The target is nicotinate-nucleotide adenylyltransferase, an enzyme of NAD biosynthesis. Its site combines helices and loops, with exposed backbone, nonpolar patches and charged side chains.

Target sequence: MRAVYPGSFNPPTIGHIAIVNSAIDHFGISELHLAISTVALGKEKLTVPSVADRVEILRRSLNQIPEASVLETRKQLIADIAEGYDLVILGADKWAQLHDLAFYKDQEHMTQCLRRLPKLAVAPRDGIAVPQEILLTVPEEINSISSSQVRRGKFEWMTKEAYEIGKDRGFWGIS

The starting binder, a 64-residue minibinder: NLSEEEQKILAHVLELMEERGPKDEGVAFLIYRLLEEDYSEEFKEELEEFLEQFPDYDYDDYWD

Structure prediction before any mutation:
């Protein structure tokens, strides 16, 4: 079974790692790609850490998980990223976005993209209802963990590798 | 001249802007994705004019 987990991973968190391990164990995944898009959207001129830095840090955060590897992609839509995989892993926020017309050119485009999706595994997040048949069972304590909160100072949620490298290189405001 | 597809997409974008109010983050990112596609120059100029109404959004915050 080949699976893909699209995300920004900026930074990688203990939540991401728990989701990866839970998915591998539950589905018997042999090859799991954590996919980072290299296409910048929204006029942001400079990113620190760069995509290359994020790829390196994510790879190091996965060093104990032989089934997992990092994929760089220029694709932006989940249906495009997931093409050719047996399973796509999403956070609950991303699952809600799949059904938002603002992500598509029109209703027909949305319908076609949803039909192209492989099997879904959705990690829960506090306050978001997810159908039981697609829900991935994960440790309950990770349901509130997010990269955006890490960037606001919740550094204890970072992977050990992301924290050490980020501190050494001056990423994410670690002091 | 805009193609039939381009006209349909512009109408979709305008309808979303009306329904959600100005400055919806999802609509802004739809416009950014469309600007990366191989559409006519005239189409892209229309989309860029719409974007002037939006604040700058950070894509990484949107995907978190």
């Amino acid at each position: 079974m080949r699976a893909v987990y699209p995300g920004s991973f900026n930074p990688p968190t203990i939540g991401h790692i728990a989701i990866v391990n839970s998915a591998i164990d539950h589905f018997g995944i042999s090859e799991l790609h954590l996919a980072i898009s290299t296409v910048a959207l929204g006029k942001e001129k400079l990113t620190v850490p760069s995509v290359a830095d994020r790829v390196e840090i994510l790879r190091r955060s996965l060093n104990q998980i032989p089934e997992a590897s990092v994929l760089e992609t220029r694709k932006q839509l989940i249906a495009d990223i997931a093409e050719g995989y047996d399973l796509v892993i999403l956070g609950a926020d991303k699952w809600a976005q799949l059904h938002d017309l603002a992500f598509y050119k029109d209703q027909e485009h949305m319908t076609q993209c949803l039909r192209r999706l492989p099997k879904l595994a959705v990690a829960p997040r506090d306050g978001i209802a997810v159908p039981q048949e697609i829900l991935l069972t994960v440790p309950e304590e990770i349901n509130s963990i997010s990269s955006s909160q890490v960037r606001r100072g919740k550094f204890e949620w970072m992977t050990k590798e992301a924290y050490e490298i980020g501190k050494d290189r001056g990423f994410w405001g670690i002091s | 001249n805009l193609s039939e597809e381009e006209q349909k997409i512009l109408a979709h974008v305008l309808e979303l802007m009306e329904e959600r109010g100005p400055k919806d983050e999802g609509v802004a990112f739809l416009i950014y994705r469309l600007l990366e596609e191989d559409y006519s120059e005239e189409f892209k100029e229309e989309l860029e004019e719409f974007l002037e109404q939006f604040p700058d959004y950070d894509y990484d915050d949107y995907w978190d």

Every structure and every effect on binding described here comes from computation, not experiment. Each trial makes substitutions in the template, the best binder so far, and is compared with it.

At the start, binder helices 1 and 2 lie against the target stretch from D100 to K105. The binder's acidic C-terminal end, in and just after helix 4, pairs with target R54 and R151.

## Trial 1: Position 30

Per the model, L30->K probably lowers affinity for the target. Binder L30, in helix 2, rests against target A102 and Y104, whereas the lysine variant cannot be placed reliably. A positive charge may be costly to bury here, close to target K105. The template stays.

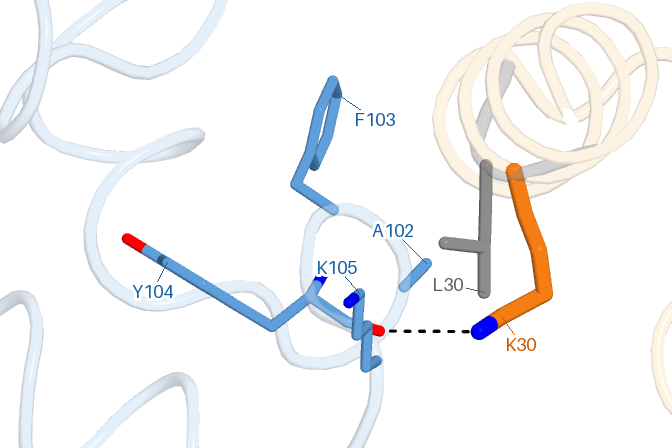
L30->K near target A102, F103, Y104 and K105, with the old side chain gray, the new one orange and target residues blue. Only one of the repeated predictions is pictured each time, with dashes for its possible hydrogen bonds; the discussion ignores those that don't recur across predictions.

## Trial 2: Position 29

F29->I appears inconsequential for predicted binding. In helix 2, the phenylalanine touches target L41. Isoleucine keeps that contact and adds target Q76 and F103, but binder L30 loses target A102. Gains and losses may cancel, and F29 is retained.

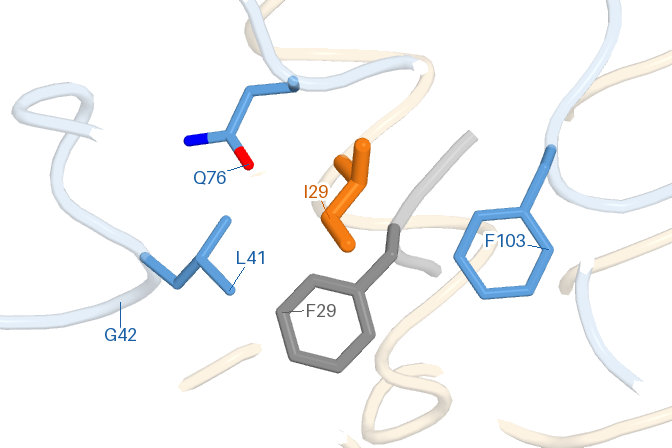
F29->I with target L41, Q76 and F103.

## Trial 3: Positions 26 and 30

The modeled complex suggests that G26->P + L30->N leaves binding about the same. Binder G26, in helix 2, only grazes target A102, while proline meets both A102 and F103. Binder N30 hydrogen-bonds to the backbone of target A102 and Y104, which leucine's side chain cannot do. Binder E5 and E36 also gain salt bridges to target K105 and R74, respectively. These additions do not explain the flat result, and neither substitution is kept.

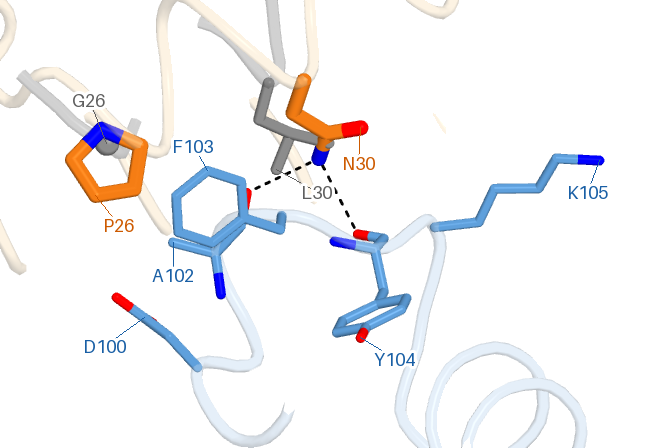
G26->P + L30->N beside the target stretch from A102 to K105.

## Trial 4: Positions 20, 34 and 56

For R20->F + L34->M + D56->T, the prediction is a regression from the template, with no dependable binding geometry. In the template, binder R20 in helix 1 pairs with target D100, binder L34 in helix 2 leans on target K105, and binder D56, in a loop, has no lasting contact. Phenylalanine cannot form that salt bridge, a plausible cause, though the three effects are inseparable. All are discarded.

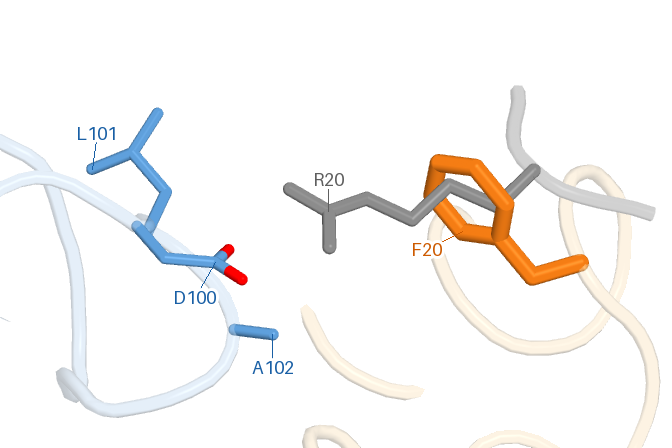
R20->F with target D100, L101 and A102.

## Trial 5: Positions 30 and 51

Under L30->N + L51->K, predicted affinity moves upward. Binder N30 again bonds to the backbone of target A102 and Y104, and it nestles against F103 and Y104. Binder F29 shifts from target L41 to Q76 and L77, while binder R33 loses its bond to the target F103 backbone.

Position 51, in helix 3, makes no persistent contact as either residue. An amide that satisfies exposed backbone is the likelier explanation, but asparagine is not tested alone, and it brought no net gain alongside proline. Both substitutions enter the template.

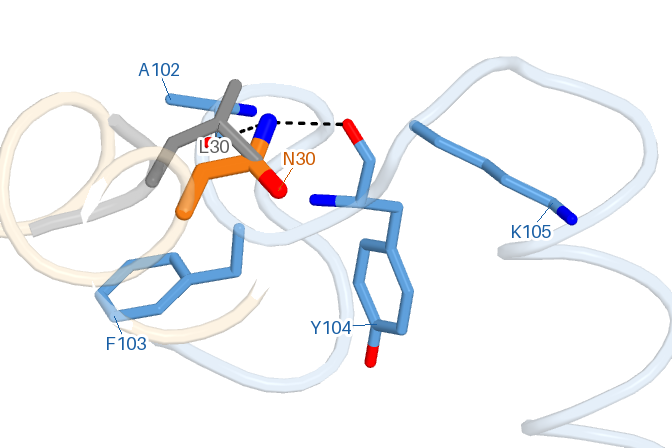
L30->N with target A102, F103, Y104 and K105.

## Trial 6: Positions 27 and 35

Per the model, V27->R + L35->N probably lowers affinity sharply, and the binder finds no convincing placement. Both positions lie in helix 2, where V27 just brushes target A102 and L35 has no stable target contact. Lost contacts therefore explain little. Replacing two hydrophobic residues with polar ones may disturb the binder's own fold. The template is unchanged.

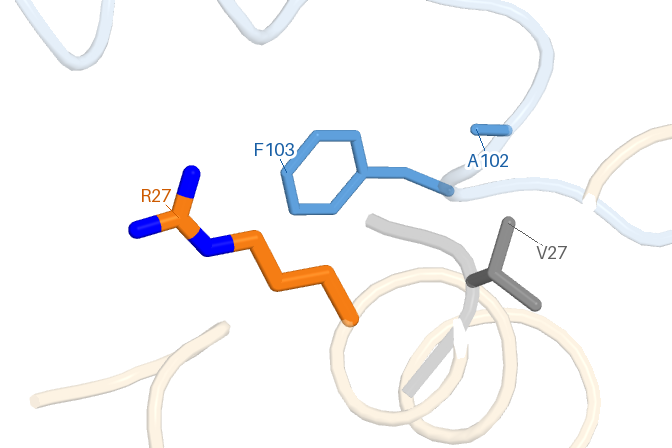
V27->R, laid onto the template's pose, near target A102 and F103.

## Trial 7: Position 33

It seems from the model that R33->Y is favorable to binding. The arginine in helix 2 lies against target Q76 and L77. Tyrosine keeps both and extends to target K105 and H109. Around target K105, binder L34 regains contact, E37 forms a salt bridge and Y39 a hydrogen bond, although the bridge from binder E5 is lost. A neutral ring plausibly suits this partly nonpolar patch better than a positive charge next to a lysine. Y33 is carried forward.

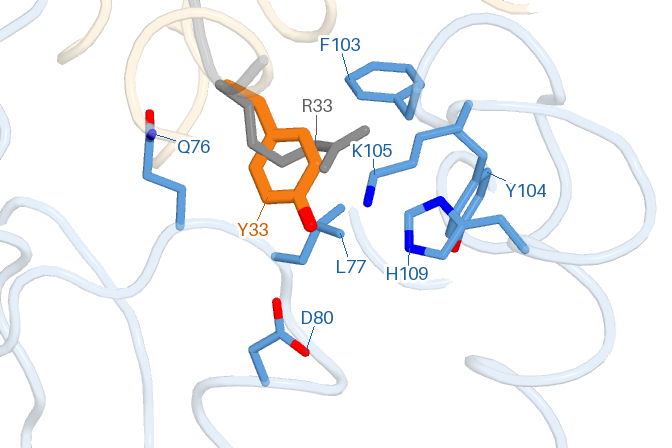
R33->Y among target Q76, L77, D80, K105 and H109.

## Trial 8: Position 58

The modeled complex suggests that D58->W makes little difference to binding. The aspartate, in a binder loop, forms a salt bridge with target K43, and tryptophan finds no lasting partner. Binder D64 also loses a bond to the target S147 backbone. The bridge may be worth little because water competes for exposed charges. D58 stays.

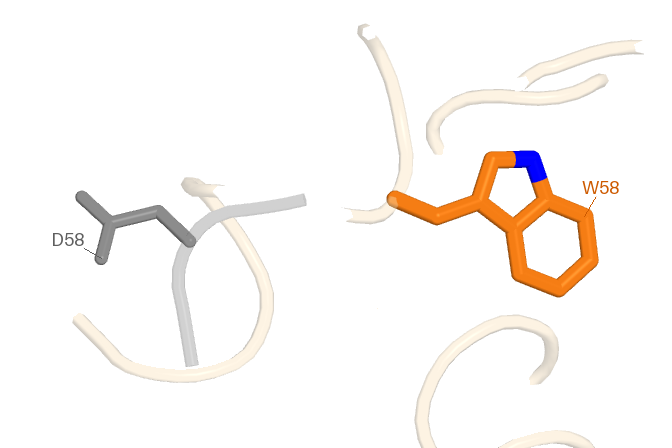
D58->W, with the old binder laid onto the new pose and no target residue close enough to draw.

## Trial 9: Positions 30 and 32

N30->D + Y32->W is predicted to be a large regression, leaving the complex poorly defined. Binder N30 bonds to the backbone of target A102 and Y104, and binder Y32, also in helix 2, touches target L41. Aspartate has asparagine's shape but is charged and cannot donate a hydrogen bond to a backbone carbonyl. That may be the cause, though tryptophan's bulk could contribute. Neither is adopted.

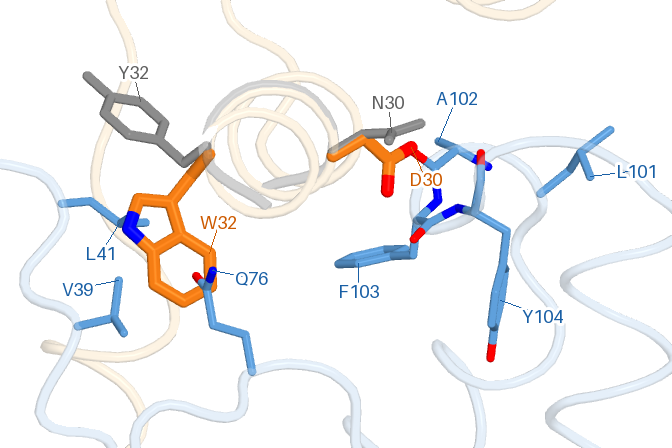
N30->D + Y32->W, laid onto the template's pose, with target L41, A102 and Y104.

## Trial 10: Positions 16 and 26

Under L16->F + G26->F, predicted affinity falls steeply, and no trustworthy complex emerges. Binder L16, in helix 1, sits against target A102, while binder G26 skims A102 and F103. Two aromatic rings probably crowd this close approach, though either might suffice. The template stands.

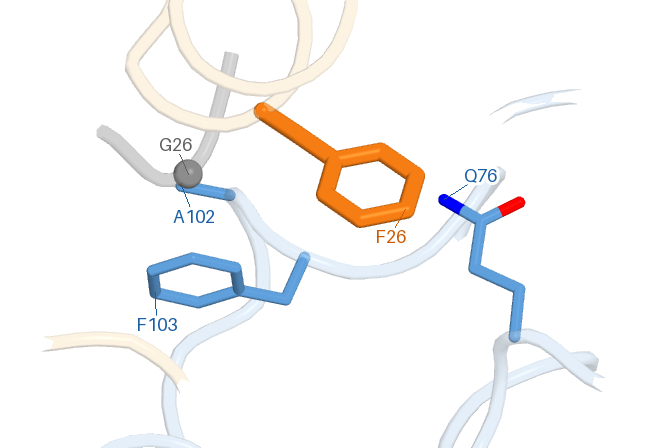
G26->F with target Q76, A102 and F103.

## Trial 11: Positions 32 and 57

Per the model, Y32->E + Y57->F probably boosts affinity. Both tyrosines, one in helix 2 and one in a loop, touch target L41. Afterward, binder E32 only grazes target Q76 and binder F57 has no regular partner, but binder W63 gains contact with target K94. The local contacts do not explain the gain, although releasing target L41 might let the C-terminal end settle better. Both substitutions join the template.

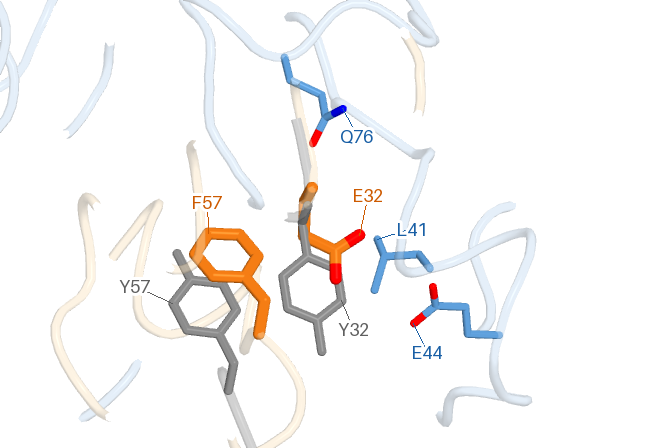
Y32->E + Y57->F with target L41, E44 and Q76.

## Trial 12: Positions 16, 52 and 59

L16->M + E52->S + Y59->F appears favorable to predicted binding. Binder M16 keeps leucine's contact with target A102, and position 52 in helix 3 has no steady partner before or after. In helix 4, binder F59 still lies against target Q76 but gives up tyrosine's hydrogen bond to it and the contact with target A40.

Elsewhere, binder Y33 gains a hydrogen bond to target D80 while leaving K105, binder H12 bonds to the target L101 backbone, and binder E36 loses its bridge to target R74. The benefit may come from this resettling, and no single substitution can be credited. All three are carried forward.

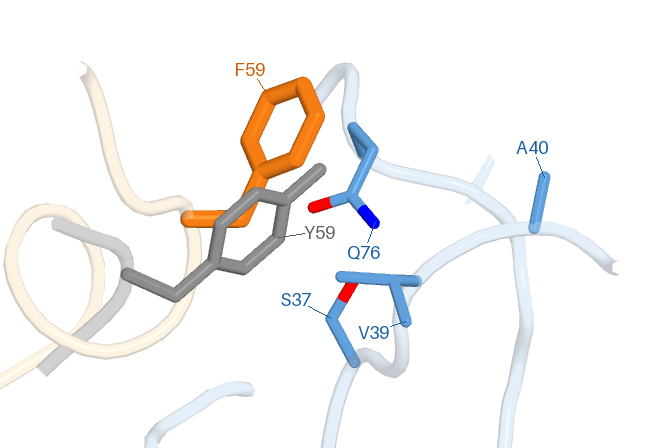
Y59->F with target S37, V39, A40 and Q76.

## Trial 13: Position 26

The modeled complex suggests that G26->I greatly loosens binding, and the binder's position becomes uncertain. Glycine makes only glancing contact with target A102 and F103. With the earlier phenylalanine and proline variants, this points to a narrow gap that can admit proline's compact ring but not a large projecting side chain. G26 stays.

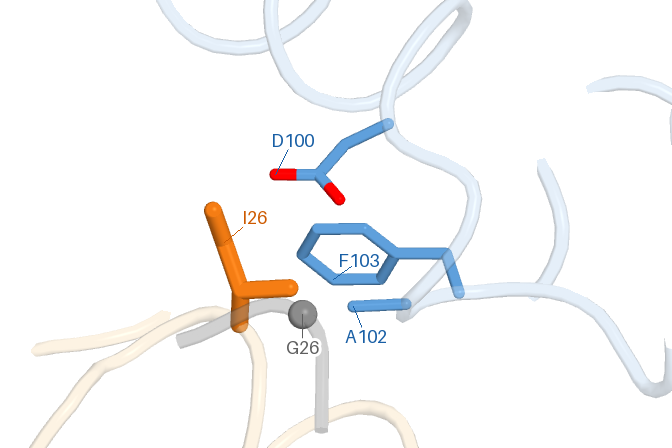
G26->I with target D100, A102 and F103.

## Trial 14: Positions 59 and 62

For F59->H + Y62->H, the prediction is a step back from the template. Both lie in helix 4. Binder F59 rests on target Q76, whereas histidine merely brushes target A40 and L41. Binder Y62 lies against target K94 and F103 and hydrogen-bonds to K94 and Q97, but H62 holds none of these. The bonds from binder Y33 to target D80 and binder W63 to target Q76 also disappear. The smaller, more polar rings seem unable to fill these surfaces, and neither is kept.

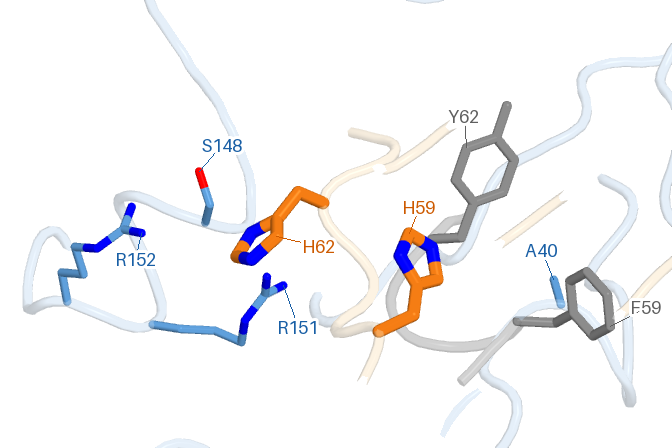
F59->H + Y62->H, with the old binder laid onto the new pose, near target A40, S148, R151 and R152.

## Trial 15: Positions 33, 35 and 37

Under Y33->F + L35->M + E37->D, predicted affinity drops markedly, with no credible arrangement of the complex. Phenylalanine lacks the hydroxyl through which binder Y33 bonds to target D80. Aspartate shortens the reach of binder E37, in the loop after helix 2, toward target K105. Binder L35 has only slight contact with target K43. Either polar link could matter, but the trial cannot apportion the loss. The template is retained.

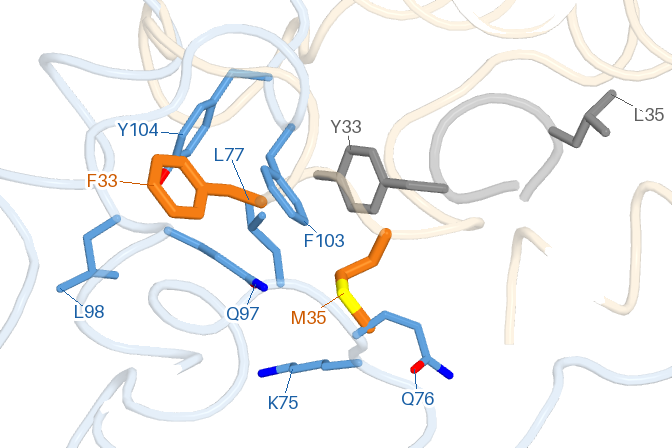
Y33->F + L35->M, laid onto the template's pose, with target Q76, L77 and F103.

## Trial 16: Positions 9 and 36

Per the model, I9->M + E36->D probably lowers affinity substantially. In helix 1, methionine keeps isoleucine's contact with target K105. In helix 2, binder E36 rests on target A40, while the shorter aspartate only skims target R74 and Q76. The binder shifts, so that its N30 loses side-chain contact with target F103 and Y104 and its Y33 loses the bond to target D80. That displacement may explain the loss, though either substitution could drive it. Both are discarded.

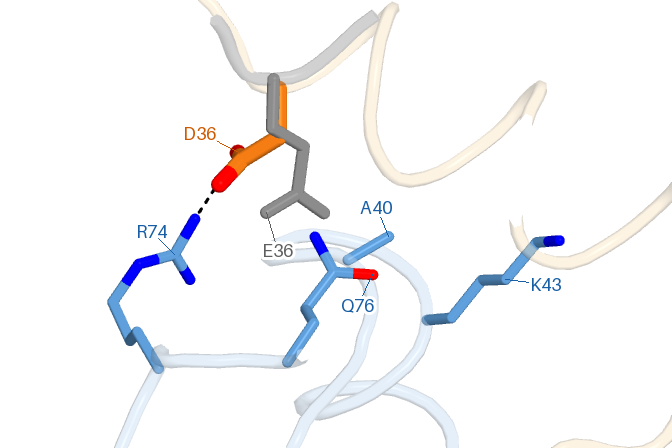
E36->D with target A40, K43, R74 and Q76.

## What the target favors

The best design is the template from trial 12, predicted to bind far better than the start and with a well-defined modeled interface. It carries L16->M + L30->N + Y32->E + R33->Y + L51->K + E52->S + Y57->F + Y59->F.

Final sequence: NLSEEEQKILAHVLEMMEERGPKDEGVAFNIEYLLEEDYSEEFKEELEEFKSQFPDFDFDDYWD

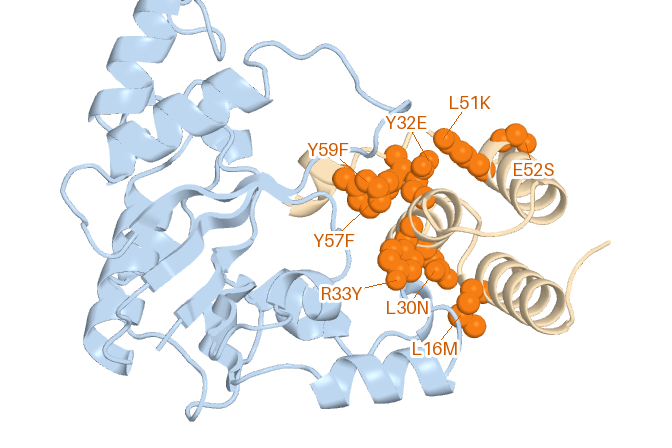
The whole final complex, with the target pale blue, the binder pale orange and side chains that differ from the start as orange spheres.

The predictions favor a neutral amide at binder position 30, bonding to the backbone of target A102 and Y104, and tyrosine at 33, covering target L77 and H109 and reaching D80. They also favor large aromatics in helix 4, with binder F59 on target Q76 and binder Y62 on target K94 and F103. Binder W63, never varied, contacts target P6 to S8, I78, I81 and K94.

Complementary charges surround these contacts. Binder R20 pairs with target D100, and binder E32, E37, D60 and D64 pair with target K43, K105, R54 and R151, respectively, though none of these bridges is tested alone.

The clearest things to avoid are a bulky side chain at binder position 26 and lysine at 30. On the weaker evidence of combined substitutions, the predictions also disfavor aspartate at 30, histidines at 59 and 62, shorter acids at 36 and 37, polar residues at 27 and 35, and removing the charge of R20 or the hydroxyl of Y33.